# Side-chain recognition between a nanobody and a cofactor biosynthesis protein

The target was a dinitrogenase iron-molybdenum cofactor biosynthesis domain-containing protein from the TACK group.

Target sequence: MPIRVAVATDDGKSLYDKLFHSAKFFAIYDILGKSPTKVEMRVNTRRESKSAASVLEILRDCEVLIAKRFDSKLKELVEARGIITVETTKDDVESAVLEVAENISRLSE

Starting nanobody, numbered sequentially along the chain: QLQLVESGGGLVQAGGSMRLSCAASRNIVSYVVGWHRQAPGKQRELVAKILAQFTNYADSVKGRFTISRDNTKNTVYLQMNSLKVEDTAVYYCAATDLSSGDEYWGQGTQVTVSS

Predicted starting complex, target first:
């Protein structure tokens, strides 16, 4: 089955340049093999929350979270639940998702 | 650098069970981890991999082998049941960093299944 991925972004094209949980949107992709598919954009209704972890309420179906940076407490919490965090150096949302898809595929070799 | 050390291999009779362990030198939560095997004269093949809560298995081991991880111990396991002579191989643990694509391999552990 596909792996659901959330990418922090303010515009759907560029990686958000600050902490994952404070982005305006999450771009949602499904990865099956090497082929990511954009599913939707979700509004981050928890952007102003005092708790960084509140973003998980709108990302319960996601297995991989992609951003340039993560709050360390949030990272520990999500990883304890088996959710993967990826700190990417890519500036482009689609490039970051493709990189993850390719890295997943390498183990099939 | 991530280091991987396999253990738990040895000699077992056909129909038996064995559990392999792959100990990582640091946190492996953001890695895709897999077990590969190489029988004499054959190419190395993927046996099982684990990413978050998703697992994937080679057809030849489905229903007999189970991959799992314990992130608090930085360890991945391969539980092998109903072993067959054709499962005889050196088993390697491998991990790929999801961000960089960097691959890390252990030294391997021998599994020998006798009839």
């Amino acid at each position: 089955m596909p792996i659901r991925v959330a990418v922090a972004t303010d515009d759907g094209k560029s990686l958000y340049d600050k902490l994952f949980h404070s982005a305006k949107f999450f771009a949602i992709y499904d990865i099956l093999g090497k082929s990511p598919t954009k599913v939707e954009m979700r509004v981050n209704t928890r952007r102003e929350s005092k708790s960084a972890a509140s973003v998980l309420e709108i990302l319960r179906d996601c297995e991989v979270l992609i951003a340039k940076r993560f709050d360390s407490k949030l990272k520990e919490l999500v990883e304890a639940r088996g959710i993967i965090t990826v700190e990417t150096t890519k500036d482009d949302v689609e490039s970051a998702v493709l990189e993850v898809a390719e890295n997943i595929s390498r183990l099939s070799e | 650098q991530l280091q991987l050390v396999e253990s738990g291999g040895g000699l077992v009779q056909a129909g038996g069970s064995m559990r392999l362990s792959c100990a990582a030198s640091r946190n492996i939560v953001s890695y895709v981890v897999g077990w590969h095997r190489q029988a004499p004269g054959k190419q190395r093949e993927l046996v099982a991999k684990i990413l978050a809560q998703f697992t994937n298995y080679a057809d030849s081991v489905k229903g007999r082998f189970t991959i799992s991880r314990d992130n608090t111990k930085n360890t991945v396991y391969l539980q092998m049941n109903s072993l067959k002579v054709e499962d005889t191989a050196v088993y390697y643990c491998a991990a790929t960093d999801l961000s960089s694509g960097d691959e890390y391999w252990g030294q391997g552990t021998q599994v020998t299944v006798s009839s």

All structures and outcomes were computed predictions, and none was checked by experiment.

## 1. A52G and F54Y

In the binder's CDR2, Ala52 rested on target Ile84, and Phe54 on Ile3 and Glu63. With A52G and F54Y, the design was predicted to bind more tightly, and both mutations were kept. Gly52 only grazed target Gly82 and Ile84, while Tyr54 lay against Ile3. These contacts did not explain the gain, and neither mutation could be credited alone.

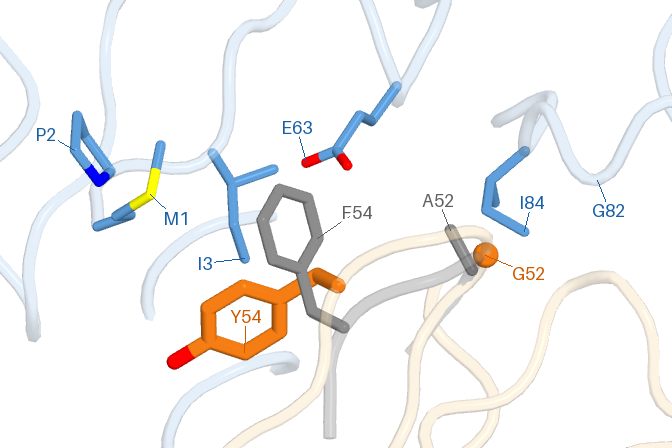
A52G and F54Y near target Ile3, Glu63, Gly82 and Ile84, with old side chains gray, new ones orange and target residues blue. Each close-up shows one of several predicted models, with close polar atoms joined by dashes; a bond that most other predictions lack is treated as absent in the text.

## 2. G52N

G52N placed an amide where the binder's glycine had skimmed target Gly82 and Ile84. Predicted binding hardly changed, so glycine stayed. Asn52 hydrogen-bonded to the Gly82 backbone, but binder Leu98 lost its packing against target Asn103, possibly cancelling the benefit.

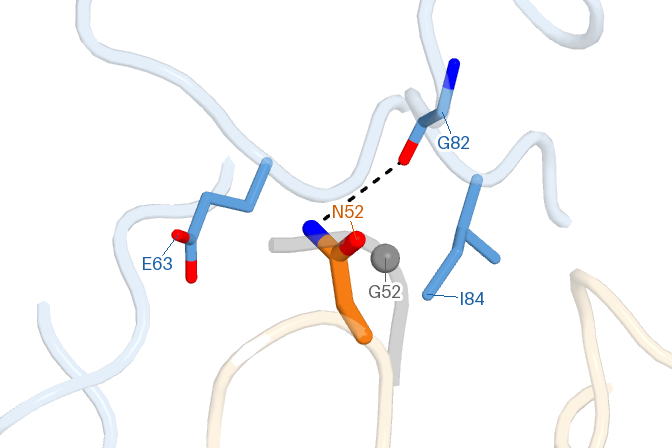
G52N beside target Glu63, Gly82 and Ile84.

## 3. L51I

Leu51 in CDR2 sat against target Ile84 and Ile104. The L51I variant was predicted to bind about as tightly and was set aside. Isoleucine touched target Ile3 and Ile104, and the backbone of binder Gln53 bonded to target Glu63. One hydrophobic contact had apparently replaced another.

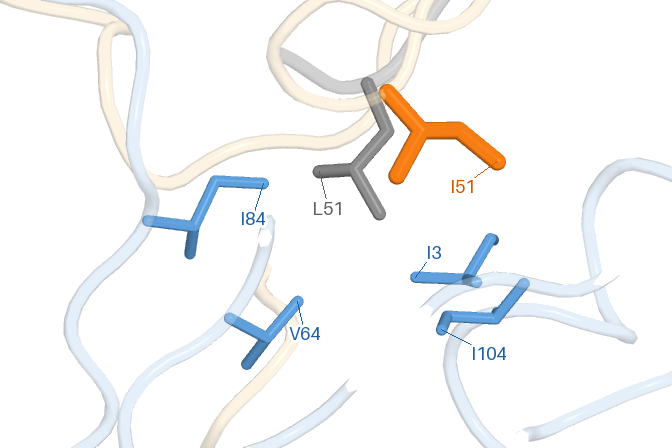
L51I among target Ile3, Val64, Ile84 and Ile104.

## 4. V29Y

V29Y enlarged a CDR1 residue that leaned on Glu79 in a target helix. Modelled affinity held level, and valine remained. The ring met the same glutamate, suggesting that extra bulk found little more to grip.

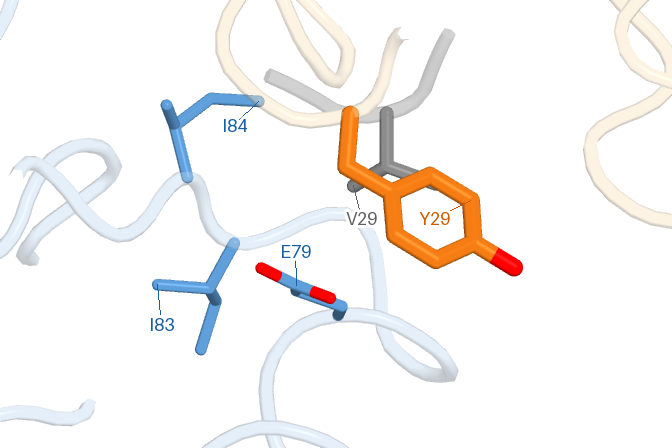
V29Y near target Glu79, Ile83 and Ile84.

## 5. S99D

Ser99 in CDR3 lightly brushed target Val86, Glu87, Glu99 and Asn103. The S99D variant was predicted to bind more weakly and was dropped. It could not be placed reliably, although repulsion from the target's glutamates was a plausible cause.

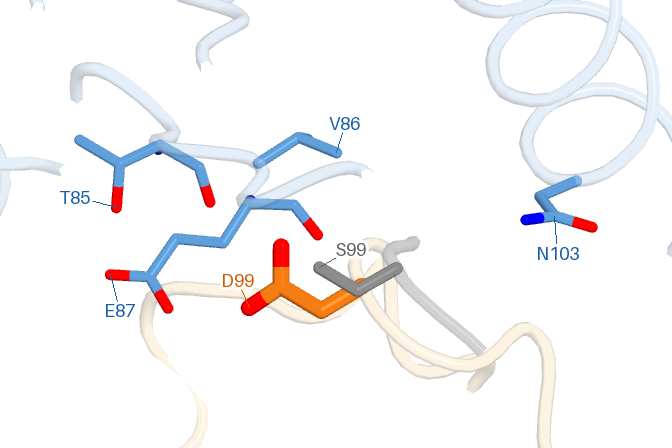
S99D overlaid on the earlier design's pose, near target Val86, Glu87 and Asn103.

## 6. S99Y

S99Y put an aromatic ring at the same binder position, beside target Val86 and Glu87. This design was predicted to bind much more weakly and was discarded. Its binding geometry was uncertain, but the ring may have been too bulky for the site.

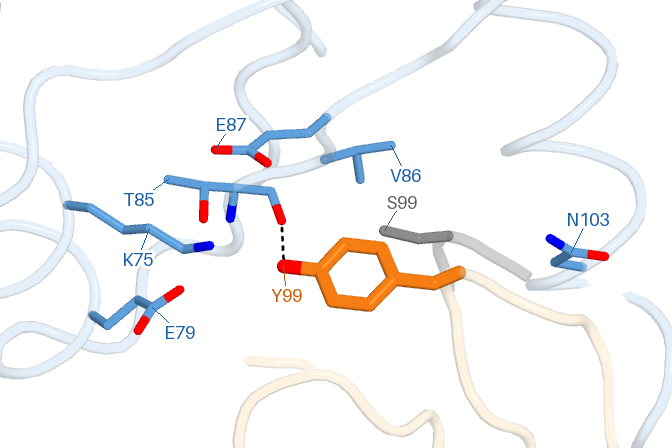
S99Y with target Lys75, Glu79, Val86, Glu87 and Asn103.

## 7. S99Q

S99Q exchanged that loosely contacting serine for a longer, neutral amide. Predicted affinity was essentially unchanged, and serine stayed. Gln99 lay against target Glu87 and hydrogen-bonded to its backbone, while binder Tyr54 reached target Met1. Flexibility probably let glutamine fit, though its contacts brought no net advantage.

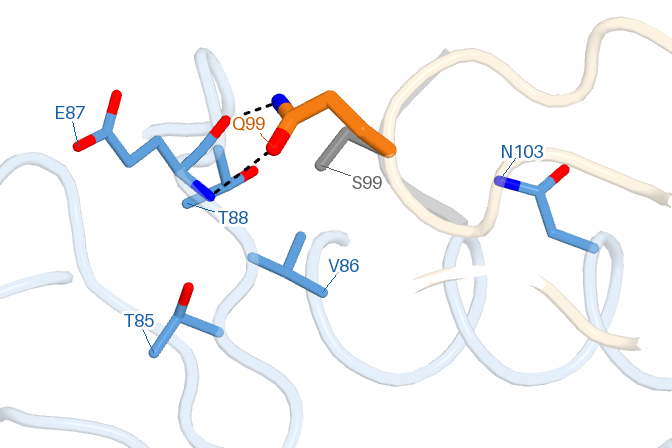
S99Q beside target Val86, Glu87 and Thr88.

## 8. V32M and G52D

Val32 in CDR1 touched target Ile104 and Leu107, and Gly52 in CDR2 lay near Gly82 and Ile84. Carrying V32M and G52D, the nanobody was predicted to bind far more weakly, so neither was retained. No dependable arrangement emerged. Methionine might have crowded the target helix, or aspartate might have been poorly tolerated near target Glu63.

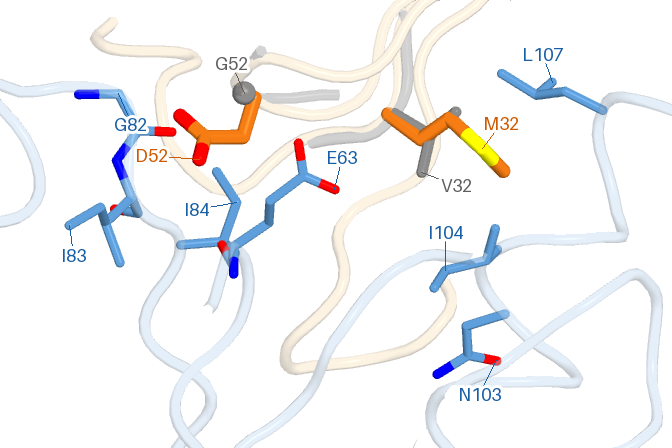
V32M and G52D overlaid on the earlier design's pose, near target Glu63, Ile84, Ile104 and Leu107.

## 9. Q53R

Gln53 in CDR2 made only glancing contact with target Arg81 and Gly82. The Q53R variant was predicted to bind more tightly and became the best design so far. Arginine lay along target Glu63 and formed a salt bridge with it. Engaging a previously loose position probably helped, though this did not establish a need for positive charge.

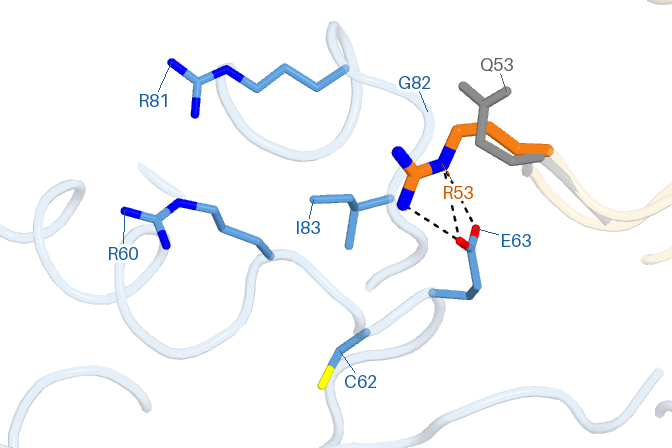
Q53R with target Glu63, Arg81 and Gly82.

## 10. S30E

S30E added a carboxylate to CDR1, where serine had grazed target Ile84 and Thr85. Weaker binding was predicted, and the mutation was rejected. Glu30 remained just as loosely engaged. Binder Arg53 gained a hydrogen bond to the backbone of target Cys62, but binder Glu103 approached target Glu109, and those like charges may have contributed to the loss.

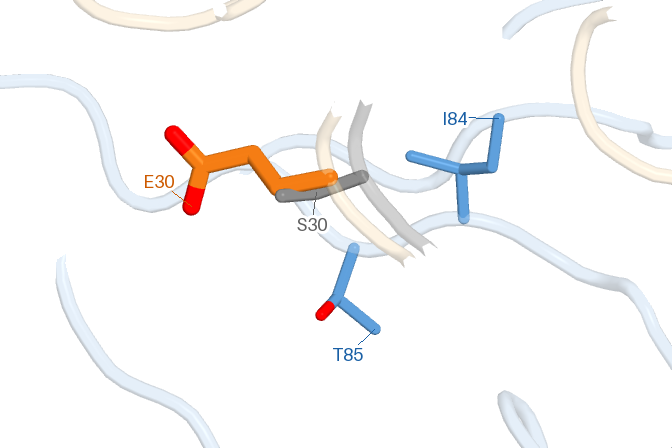
S30E beside target Ile84 and Thr85.

## 11. K49I and R53Y

In CDR2, Lys49 hydrogen-bonded to target Ser108, and Arg53 paired with target Glu63. Together, K49I and R53Y left predicted binding about the same, and neither was adopted. Ile49 had no stable partner, and binder Thr96 lost its packing against target Arg106. Perhaps in compensation, Tyr53 settled on target Arg81 and Gly82, while binder Tyr54 bonded to the backbone of target Met1.

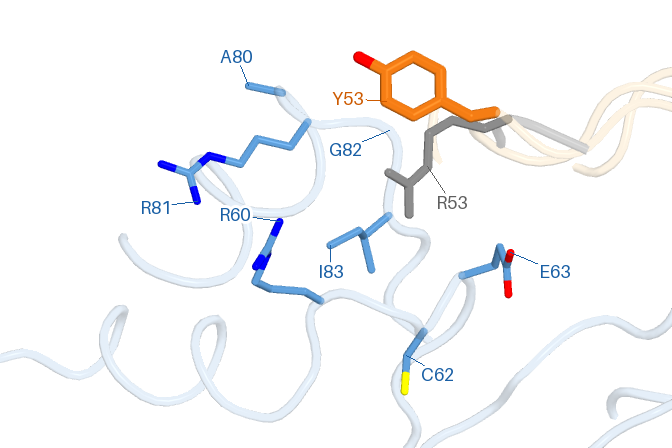
R53Y near target Glu63, Arg81 and Gly82.

## 12. T96V

Thr96 in CDR3 lay against Asn103 and Arg106 on the target's C-terminal helix, and T96V replaced its hydroxyl with a methyl group. The resulting design was predicted to bind much more tightly and was carried forward. Valine kept those contacts and added target Leu107, while binder Glu103 formed a salt bridge with Arg106. A nonpolar group of similar shape probably suited the leucine better and avoided the cost of stripping water from a hydroxyl.

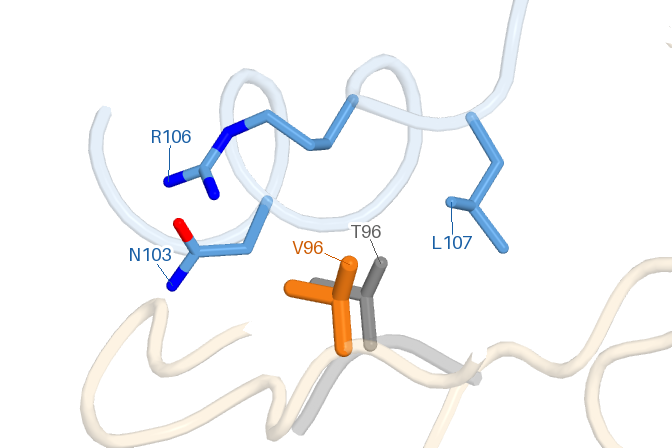
T96V against target Asn103, Arg106 and Leu107.

## 13. S99I

S99I introduced a branched hydrocarbon where the binder's serine skirted target Val86, Glu87, Glu99 and Asn103. The variant was predicted to bind more weakly than the best design so far and was dropped. Isoleucine did pack against Val86, but branching close to the backbone may have strained the loop.

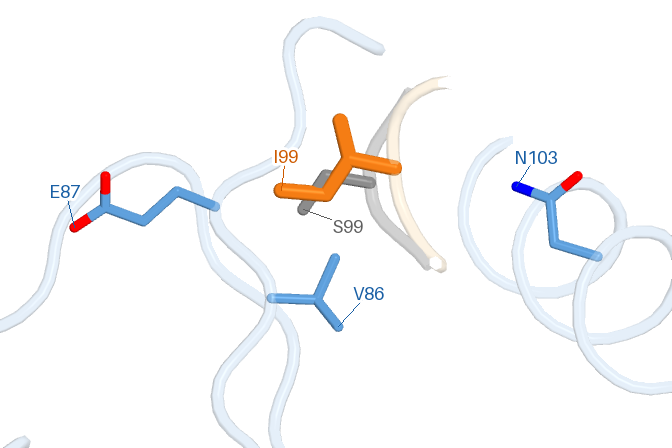
S99I near target Val86, Glu87 and Asn103.

## 14. S30N

Binder Ser30, at the edge of target Ile84 and Thr85, became an amide in S30N. No appreciable change in binding was predicted, and serine remained. Asn30 packed against both residues and hydrogen-bonded to target Glu79 and Thr85, including the latter's backbone. These bonds may merely have replaced bonds to water.

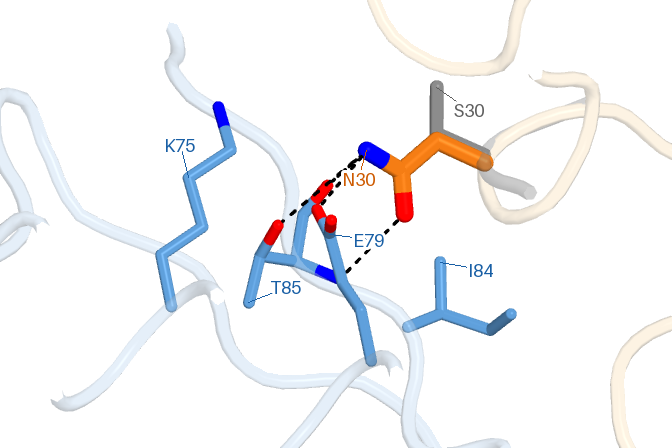
S30N with target Glu79, Ile84 and Thr85.

## 15. G101A

The backbone of Gly101 in CDR3 hydrogen-bonded to target Arg106. With G101A, the nanobody was predicted to bind more weakly, so glycine was kept. That bond survived, and new ones joined binder Arg53 to the target's Cys62 backbone and the binder's Asp97 backbone to target Asn103. The contacts did not account for the loss; the loop may have favored a conformation easier for glycine.

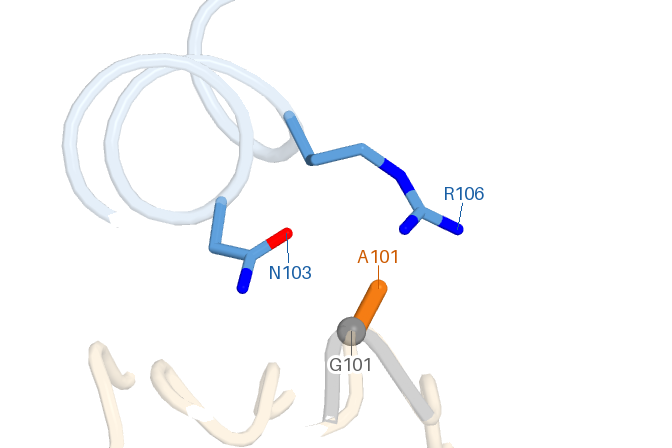
G101A beside target Asn103 and Arg106.

## 16. G52A and R53E

In CDR2, G52A restored a methyl near target Gly82 and Ile84, while R53E reversed the charge facing Glu63. Predicted affinity was comparable, and the pair was not kept. Ala52 made only slight contact, and Glu53 had no lasting partner. Binder Tyr54, however, bonded to target Glu63 and the Pro2 backbone, and binder Ser30 to the target's Thr85 backbone. These hydrogen bonds may have offset the lost salt bridge.

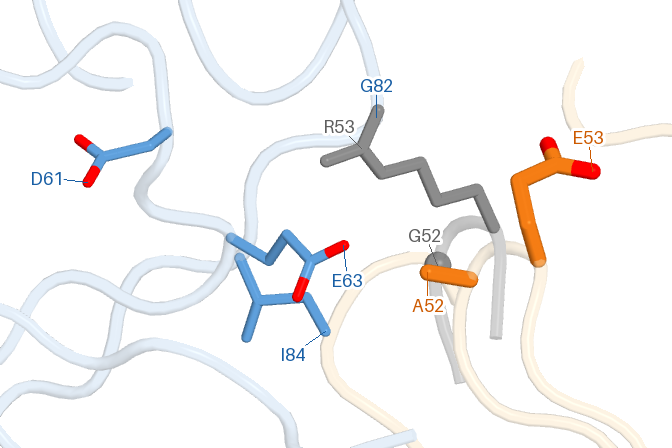
G52A and R53E near target Asp61, Glu63, Gly82 and Ile84.

## 17. E103K

Glu103 in CDR3 held a salt bridge with target Arg106, and E103K reversed its charge. The variant was predicted to bind far more tightly and became the best design so far. Lysine packed against target Arg106 and Leu107 and hydrogen-bonded to their backbones. Its positive charge probably suited the exposed carbonyls at the helix end, and may have relieved repulsion from target Glu109.

Elsewhere, binder Lys49 traded hydrogen bonds with target Ile104 and Ser108 for packing against Leu107, which binder His36 lost. Binder Arg53 gained bonds to the backbones of target Arg60 and Cys62.

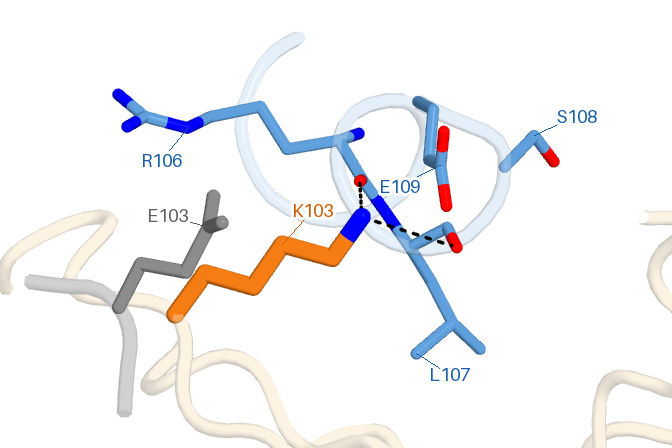
E103K with target Arg106, Leu107, Ser108 and Glu109.

## 18. S99A

S99A removed the hydroxyl from the binder serine bordering target Val86, Glu87, Glu99 and Asn103. The design was predicted to bind about equally well, and serine stayed. The Ala99 backbone hydrogen-bonded to target Asn103, while binder Leu98 lost its packing there. The hydroxyl appeared dispensable.

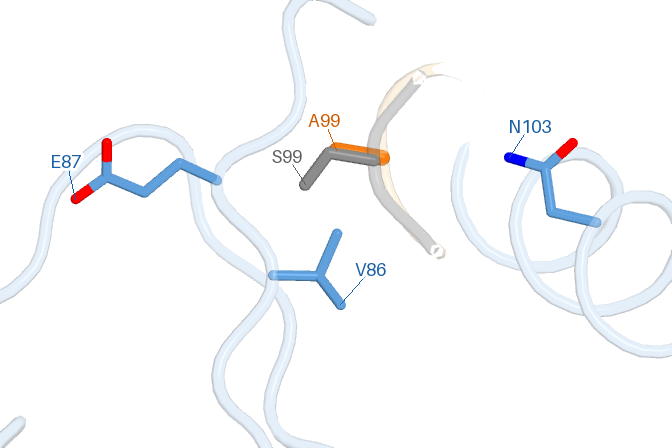
S99A beside target Val86, Glu87 and Asn103.

## The resulting design and the target's preferences

The best design overall carried A52G, Q53R, F54Y, T96V and E103K. It was predicted to bind far more tightly than the starting nanobody, through a confidently modelled interface.

Final sequence: QLQLVESGGGLVQAGGSMRLSCAASRNIVSYVVGWHRQAPGKQRELVAKILGRYTNYADSVKGRFTISRDNTKNTVYLQMNSLKVEDTAVYYCAAVDLSSGDKYWGQGTQVTVSS

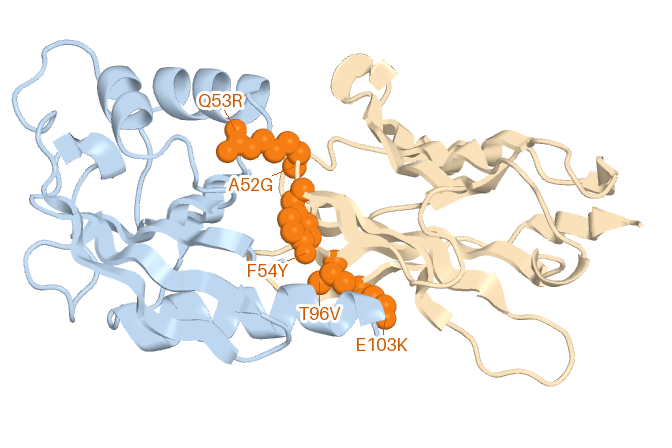
The final complex, with the target pale blue, the binder pale orange and side chains differing from the start as orange spheres.

The predictions favored nonpolar coverage of target Ile84, Val86, Ile104 and Leu107, supplied by binder Val32, Leu46, Leu51, Val96 and Leu98. The largest gains came at the target's C-terminal helix, from valine at binder position 96 and lysine at 103. Nearby, glycine was preferred to alanine at binder position 101.

In CDR2, the favored arrangement placed Arg53 against target Glu63 and aromatic Tyr54 against Met1 and Ile3, although paired mutations showed the salt bridge to be replaceable. Binder position 99 accepted small or flexible neutral residues.

The predictions argued against aspartate, tyrosine or isoleucine at binder position 99, glutamate at 30, and the combination of Met32 and Asp52. Extra hydrogen bonds from amides at binder positions 30, 52 and 99 brought no predicted gain.